# Refining a minibinder against a halobacterial methionine sulfoxide reductase

The target was peptide-methionine (R)-S-oxide reductase from Halobacteria.

Target sequence: MSEKSTGGEQTASDEDWREELDEDEYRILRECGTEPRGSSELLDVEGEGVFRCAGCGQELFRTDEKYGSGTGWPSFWAPAEDDAVDTRPDPGIFGERTEVVCSRCEGHLGHVFDDGPEPTGKRYCINGVALEFEGG

Starting binder: QLLAELDVDKDSITKPDKNNNRTTIAYIKINGVERRIIASARAIGPSGYAEVDFYDENGNKLPFTFEGERISAEELAKFLAEKLQ

In silico complex, binder last:
Amino acid sequence: MSEKSTGGEQTASDEDWREELDEDEYRILRECGTEPRGSSELLDVEGEGVFRCAGCGQELFRTDEKYGSGTGWPSFWAPAEDDAVDTRPDPGIFGERTEVVCSRCEGHLGHVFDDGPEPTGKRYCINGVALEFEGG
Amino acid sequence: QLLAELDVDKDSITKPDKNNNRTTIAYIKINGVERRIIASARAIGPSGYAEVDFYDENGNKLPFTFEGERISAEELAKFLAEKLQ
């Protein structure tokens, strides 16, 4: 049984994240990277479950809202709860997009688009490296 | 060997359509010669990823497509210089 833990001070610095995350996780969650199209094992998960933030463990998405978008990245039509993620503008050479971050640790997850299916019309396009799947 | 610069007219960028396509006017200068083109970009990935088609100044679709992540003007300029020569 783990001891009653009072984690130390909550100062999640870049050094702390580099120690807790592997290189790909850090690049995506903390440096806003993108995994290669088609590379995620989460494109074809089996069974029902939840997807947690690879950085902080917060539940972000569920299989119930996951769908096959054909884009090559994990896609969801809604987060697990409205407050599981936050959105913010992300300017680019071809205009502004809407970034999706974990509401707890602010790790970069992906972007949300308006080309998704019913009932929301939204497509949360998420880097699989930013997620950990928990079955059951 | 080609010297290329791309200047995107930010005021011409359209709102995304239902397929997430946006168009914009851009000016590509290759070895001092400037051309006006239209870029049609479709954003599909989780960060900066887009597929881009191009149209010449007469509205004809050019026979190449660019795709990539976090696309920069410099990267596109190099691509266009290679394809237009």

Nothing was measured in a lab: the structures and outcomes all came from computer predictions.

## Step 1: Ala50→Tyr

The binder's Ala50, on its fourth strand, only grazed the target's Arg97. My guess from the prediction was that Ala50→Tyr left binding about unchanged.

The tyrosine packed against target Phe94 and Arg97 and hydrogen-bonded to the latter. However, binder Ala43 and Tyr49 lost contacts with Arg97, and binder Asn20 lost its hydrogen bond to target Asp115. Gains and losses may have cancelled, and the starting sequence remained the working design.

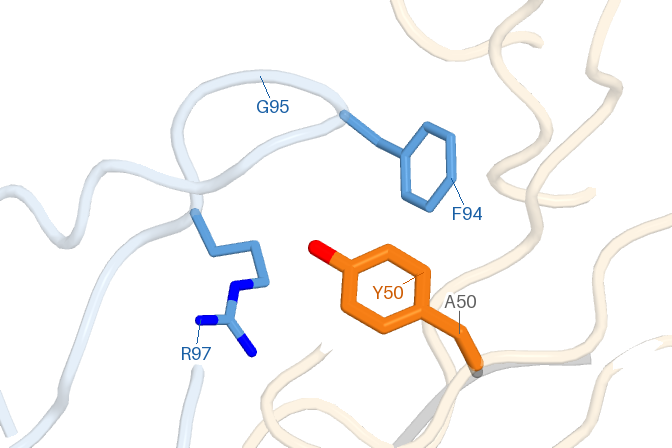
Ala50→Tyr with target Phe94, Gly95 and Arg97, showing the old side chain in gray, the new one in orange and target residues in blue. Dashes in these pictures mark polar contacts in a single prediction; the discussion ignores those that don't recur across predictions.

## Step 2: Ala43→Glu

Binder Ala43, on the third strand, rested against the target's Arg97 and Phe113. What Ala43→Glu did, basically, was boost predicted binding.

The glutamate still packed on Arg97 and added a salt bridge to it, the likely source of the gain. Binder Arg22 also picked up a hydrogen bond to the backbone of target Phe94. Glu43 joined the working design.

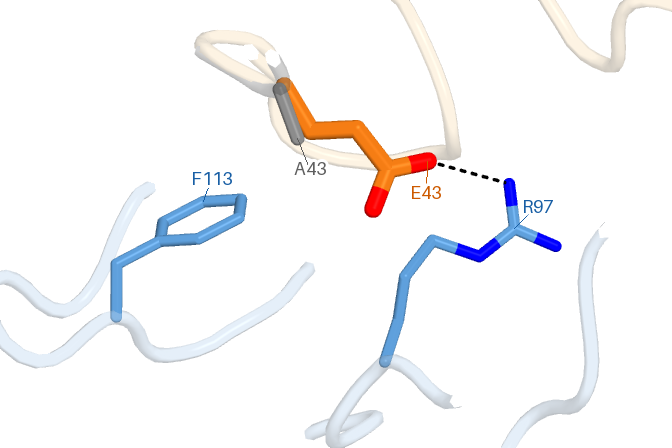
Ala43→Glu with target Arg97 and Phe113.

## Step 3: Val8→Ile

Val8, on the binder's first strand, packed against the target's Ile93. In the Val8→Ile variant, the binder's modelled hold on the target was essentially unchanged.

Although larger, isoleucine only brushed Ile93, so its extra carbon apparently bought nothing here. The working design kept valine.

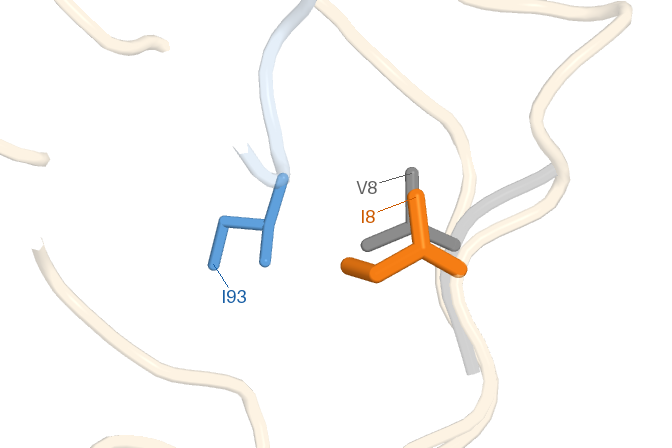
Val8→Ile with target Ile93.

## Step 4: Glu43→Met, Ile44→Leu and Ile71→Leu

Binder Glu43 was paired with target Arg97. In the following loop, Ile44 packed on target Trp73 and made a backbone hydrogen bond to target Arg123, while Ile71, in another loop, just reached target Ile93. My guess from the model was that these substitutions together weakened binding.

Met43 packed on target Arg97 and Phe113 but could not form a salt bridge. Leu44 kept the backbone bond and lost the Trp73 packing, while Leu71 settled against target Ile93 and Phe94. The losses plausibly outweighed the new hydrophobic contacts, though no single substitution could be blamed. All three were dropped.

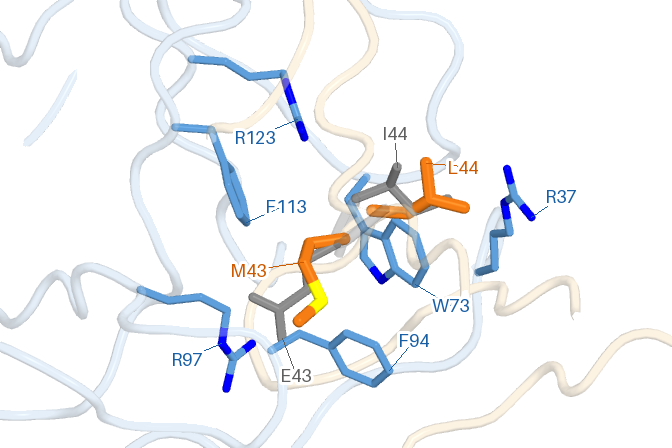
Ile44→Leu and Glu43→Met with target Arg37, Trp73, Phe94, Arg97, Phe113 and Arg123.

## Step 5: Arg22→Gln

From the binder's second strand, Arg22 hydrogen-bonded to the backbone of target Phe94 and Glu96 and lay against Gly95. What Arg22→Gln did in the prediction was reduce binding sharply.

Glutamine made only glancing contact with Phe94 and Gly95. It was probably too short to replace arginine, whose long side chain ends in several hydrogen-bond donors suited to backbone carbonyls. Arg22 stayed.

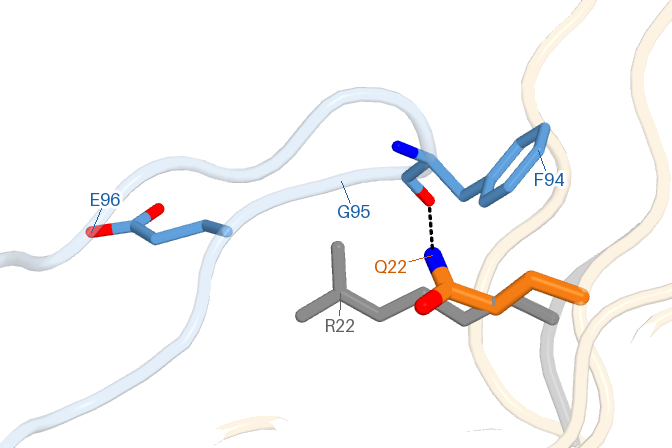
Arg22→Gln with target Phe94, Gly95 and Glu96.

## Step 6: Arg22→Lys, Ala39→His and Ile44→Val

Binder Arg22 gripped the target backbone at Phe94 and Glu96, Ala39 on the third strand skimmed Phe94, and Ile44 contacted target Trp73 and Arg123. In this triple variant, the binder's computed hold was weaker.

Lys22 kept only the Glu96 hydrogen bond, and His39 still hardly touched Phe94. Val44 retained the backbone bond to Arg123 but, like leucine, lost the Trp73 packing. Either loss could have mattered, and nothing was carried forward.

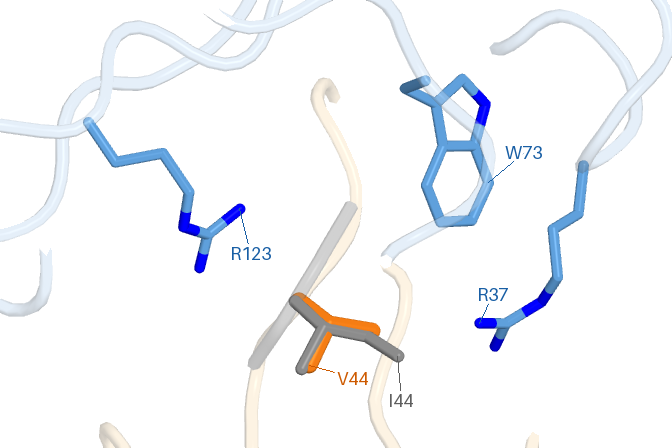
Ile44→Val with target Arg37, Trp73 and Arg123.

## Step 7: Ala50→Tyr

In the working design, which now carried Glu43, binder Ala50 had no consistent contact with the target. My guess from this prediction was that Ala50→Tyr strengthened binding.

The ring packed on target Phe94, as did binder Ile71. Binder Glu43 gained a backbone hydrogen bond to target Arg123, and binder Glu67 formed a salt bridge with target Arg37, although two hydrogen bonds to target Thr34 disappeared. Glu43 was the only sequence difference from step 1, so perhaps it kept Arg97 engaged and let tyrosine add to the interface without competing for that residue. Tyr50 was adopted.

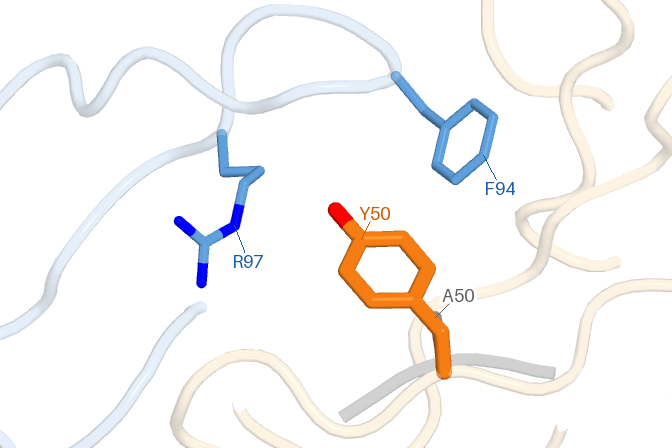
Ala50→Tyr with target Phe94 and Arg97.

## Step 8: Ile13→Val, Glu43→Lys and Glu69→Arg

The binder's loop residue Ile13 packed on target Phe94 and Gly95. Glu43 contacted target Arg97, Phe113 and Arg123, and Glu69, on the fifth strand, grazed target Thr34. What this trio did, basically, was cut predicted binding drastically.

The model could not place the binder reliably, so there were no new contacts to interpret. Repulsion between Lys43 and target Arg97 was a reasonable suspect, but the other substitutions may have contributed. The set was discarded.

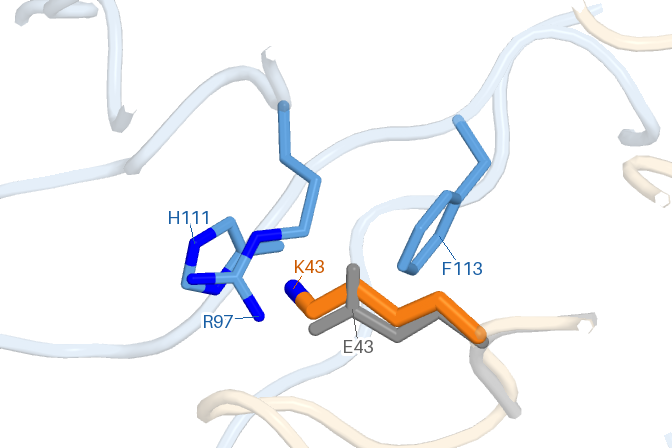
Glu43→Lys with target Arg97, His111 and Phe113.

## Step 9: Gly45→Ala

Gly45, in the binder loop between the third and fourth strands, lightly touched target Trp73, Phe113 and Cys125. In the Gly45→Ala variant, the predicted hold was much weaker.

Alanine packed on Trp73, while binder Arg22 came away from target Gly95 and binder Glu67 lost its salt bridge to target Arg37. Even a methyl group may have crowded this spot, or the loop may have needed backbone angles that favor glycine. Gly45 was retained.

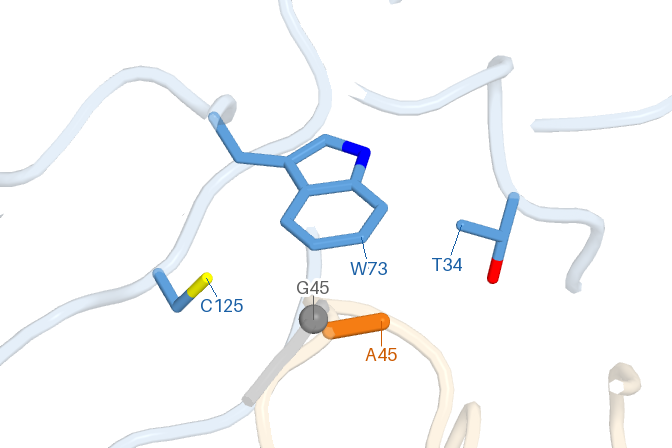
Gly45→Ala with target Thr34, Trp73 and Cys125.

## Step 10: Asn20→Ser

Asn20, on the binder's second strand, lay against target Phe113 and Asp115. My guess from the calculation was that Asn20→Ser greatly weakened binding.

No trustworthy binding arrangement emerged. Serine might have been too short to preserve the packing, or less able to support the local fold, but the contacts could not settle this. Asparagine stayed.

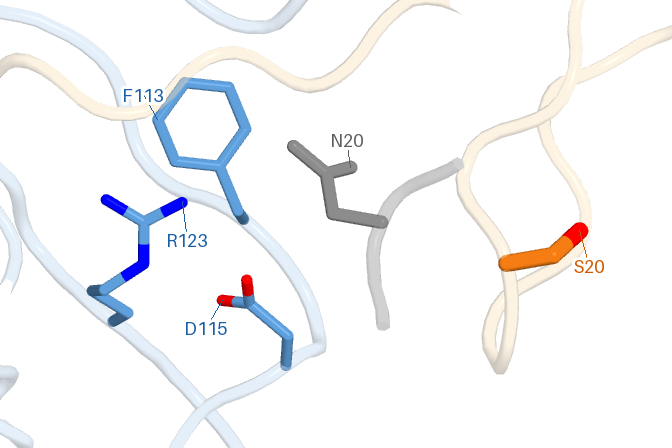
Asn20→Ser, with the variant laid onto the earlier design's pose, beside target Phe113, Asp115 and Arg123.

## Step 11: Glu43→Val

Binder Glu43 packed on target Arg97 and Phe113, with a salt bridge to Arg97 and a backbone hydrogen bond to target Arg123. What Glu43→Val did was lower modelled binding steeply.

Valine preserved the packing but lost both polar interactions, and binder Ile13 and Arg22 slipped off target Gly95. Together with step 2, this suggested that the negative charge mattered, though valine's branching near the backbone may also have hurt. Glu43 remained.

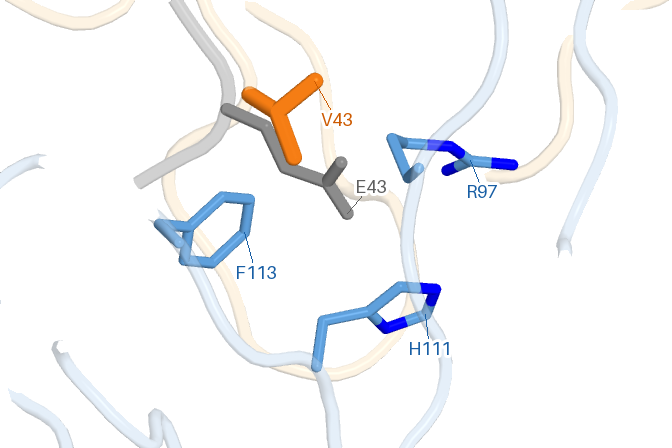
Glu43→Val with target Arg97, His111 and Phe113.

## Step 12: Val8→Trp

Binder Val8 still sat against target Ile93. In the Val8→Trp variant, the binder's expected hold was weaker.

Tryptophan packed on target Phe94 instead. Binder Val52 and Leu76 lost contact with that ring, and binder Ile13 left target Gly95. The bulky indole seemed to disturb an already fitted hydrophobic cluster, and it was not kept.

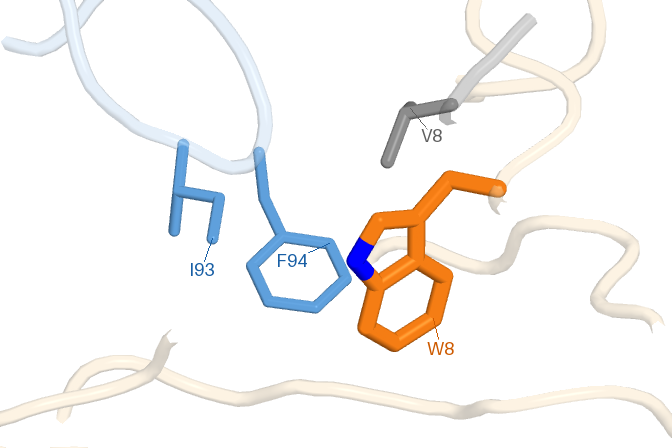
Val8→Trp with target Ile93 and Phe94.

## Step 13: Val8→Ile, Ser47→Gly and Ile71→Thr

Binder Val8 packed on target Ile93, and Ile71 on both Ile93 and Phe94. The loop residue Ser47 hydrogen-bonded to target Gly33, Thr34, His108 and Asn127. My guess from the prediction was that the combination strengthened binding.

Ile8 covered both Ile93 and Phe94, Thr71 only skimmed them, and Gly47 kept just a backbone hydrogen bond to Thr34. Elsewhere, binder Tyr50 reached Ile93, and binder Arg42 formed a salt bridge with target Asp115 while approaching the like-charged target Arg123.

The smaller side chains may have let the binder seat better despite the lost hydrogen bonds. Ile8 alone had been neutral in an earlier background, and no individual substitution could be credited. All three entered the working design.

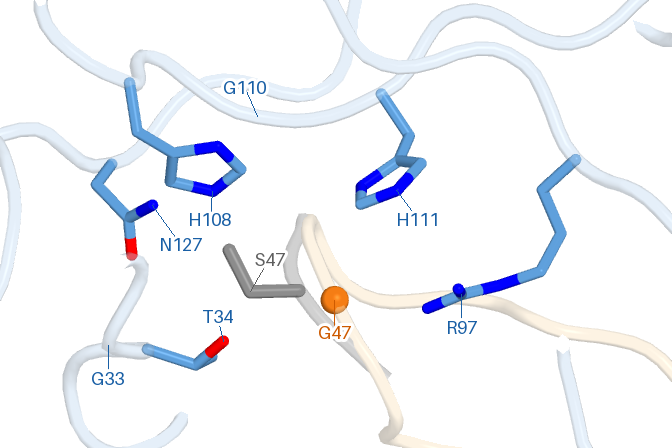
Ser47→Gly with target Gly33, Thr34, Arg97, His108, Gly110, His111 and Asn127.

## Step 14: Arg42→Trp

Arg42, on the binder's third strand, paired with target Asp115 and lay close to target Arg123. What Arg42→Trp did, basically, was reduce predicted binding severely.

Tryptophan found no lasting contact with the target, and binder Ile8 and Tyr50 both came off target Ile93. A bulky, uncharged ring probably suited this charged patch poorly and shifted the binder. Arg42 stayed.

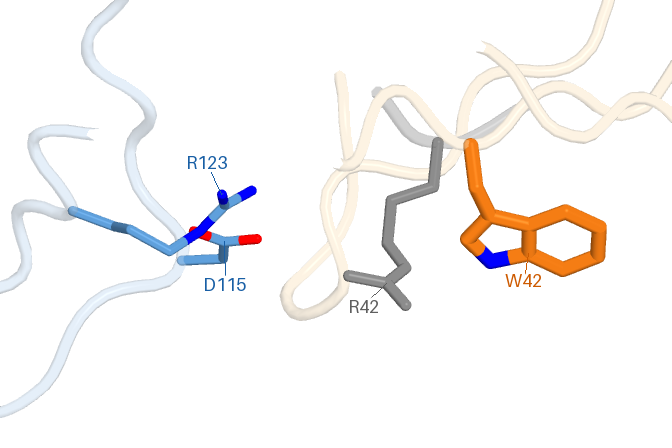
Arg42→Trp with target Asp115 and Arg123.

## Step 15: Arg42→Lys

The starting point was again binder Arg42, bridged to target Asp115 near Arg123. In the Arg42→Lys variant, the computed hold was about the same.

Lysine only grazed Asp115, so the salt bridge itself appeared dispensable. Set beside tryptophan, this suggested that a flexible, positively charged side chain was enough. With no clear gain, the working design kept arginine.

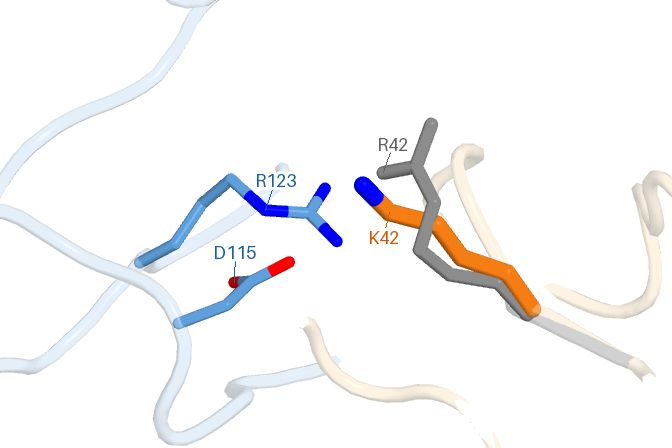
Arg42→Lys with target Asp115 and Arg123.

## Step 16: Ile44→Tyr, Gly47→Ser and Tyr50→Asp

Binder Ile44 contacted target Trp73 and Arg123, Gly47 made a backbone hydrogen bond to target Thr34, and Tyr50 packed on target Ile93 and Phe94. My guess from the model was that these substitutions weakened binding substantially.

Tyr44 kept the old contacts and added packing and a hydrogen bond with target Arg37. Ser47 restored its hydrogen-bond network, and Asp50 formed a salt bridge with target Arg97. But Tyr50's packing was gone, and binder Ile8, Ile13 and Asn20 lost contact with target Ile93, Gly95 and Asp115, respectively. The polar gains apparently could not compensate, although the individual effects were inseparable. The variant was set aside.

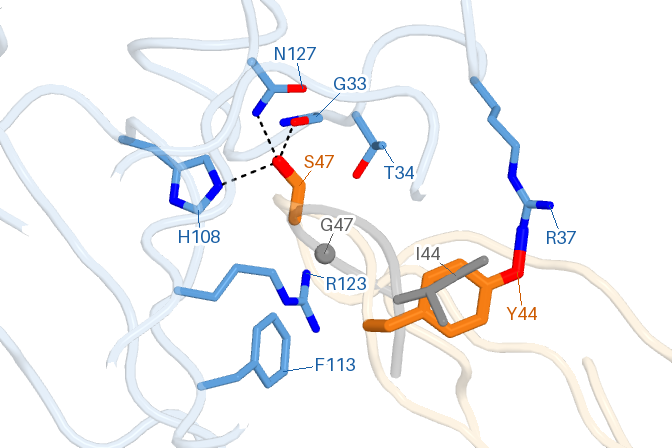
Gly47→Ser and Ile44→Tyr with target Gly33, Thr34, Arg37, His108, Phe113, Arg123 and Asn127.

## The final design and what the target wanted

The best design came from step 13 and carried Val8→Ile, Ala43→Glu, Ser47→Gly, Ala50→Tyr and Ile71→Thr. Its interface was modelled with confidence, and its predicted binding was far better than the starting binder's.

Final binder: QLLAELDIDKDSITKPDKNNNRTTIAYIKINGVERRIIASAREIGPGGYYEVDFYDENGNKLPFTFEGERTSAEELAKFLAEKLQ

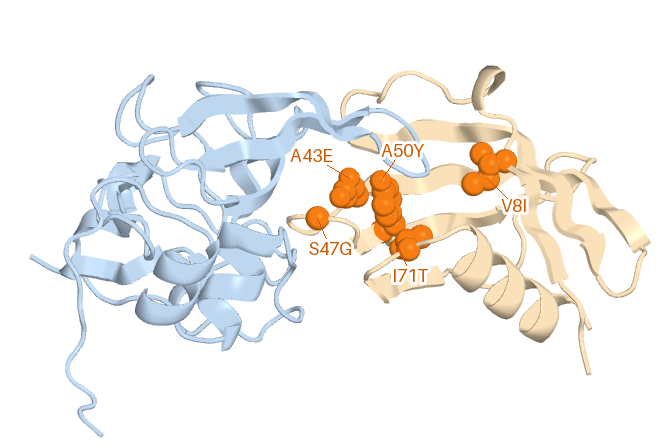
The whole final complex, with the target in pale blue, the binder in pale orange and side chains that differ from the start as orange spheres.

The predictions favored a snug, largely hydrophobic cradle for the target's Ile93 and Phe94, built from binder Ile8, Ile13, Thr24, Ala41, Tyr50, Val52 and Leu76. Position 8 took valine or isoleucine, and tyrosine at 50 helped once Glu43 was present.

They also favored a compact binder loop at positions 44 to 47. Ile44 lay on target Trp73, position 45 preferred glycine, and Gly47 served well in combination. Pro46 was never varied, but it nestled among target Thr34, Trp73, Cys125, Ile126 and Asn127 and made backbone hydrogen bonds with His111.

For polar contacts, the predictions preferred binder Glu43 opposite target Arg97, binder Arg22 against the target backbone at Phe94 and Glu96, and binder Asn20 beside target Phe113 and Asp115. Binder position 42, near Asp115, accepted arginine or lysine.

They argued against tryptophan at binder positions 8 and 42, shortening Asn20 or Arg22, adding a side chain at 45, removing the negative charge at 43, and trading the packing around Ile93 and Phe94 for more polar contacts.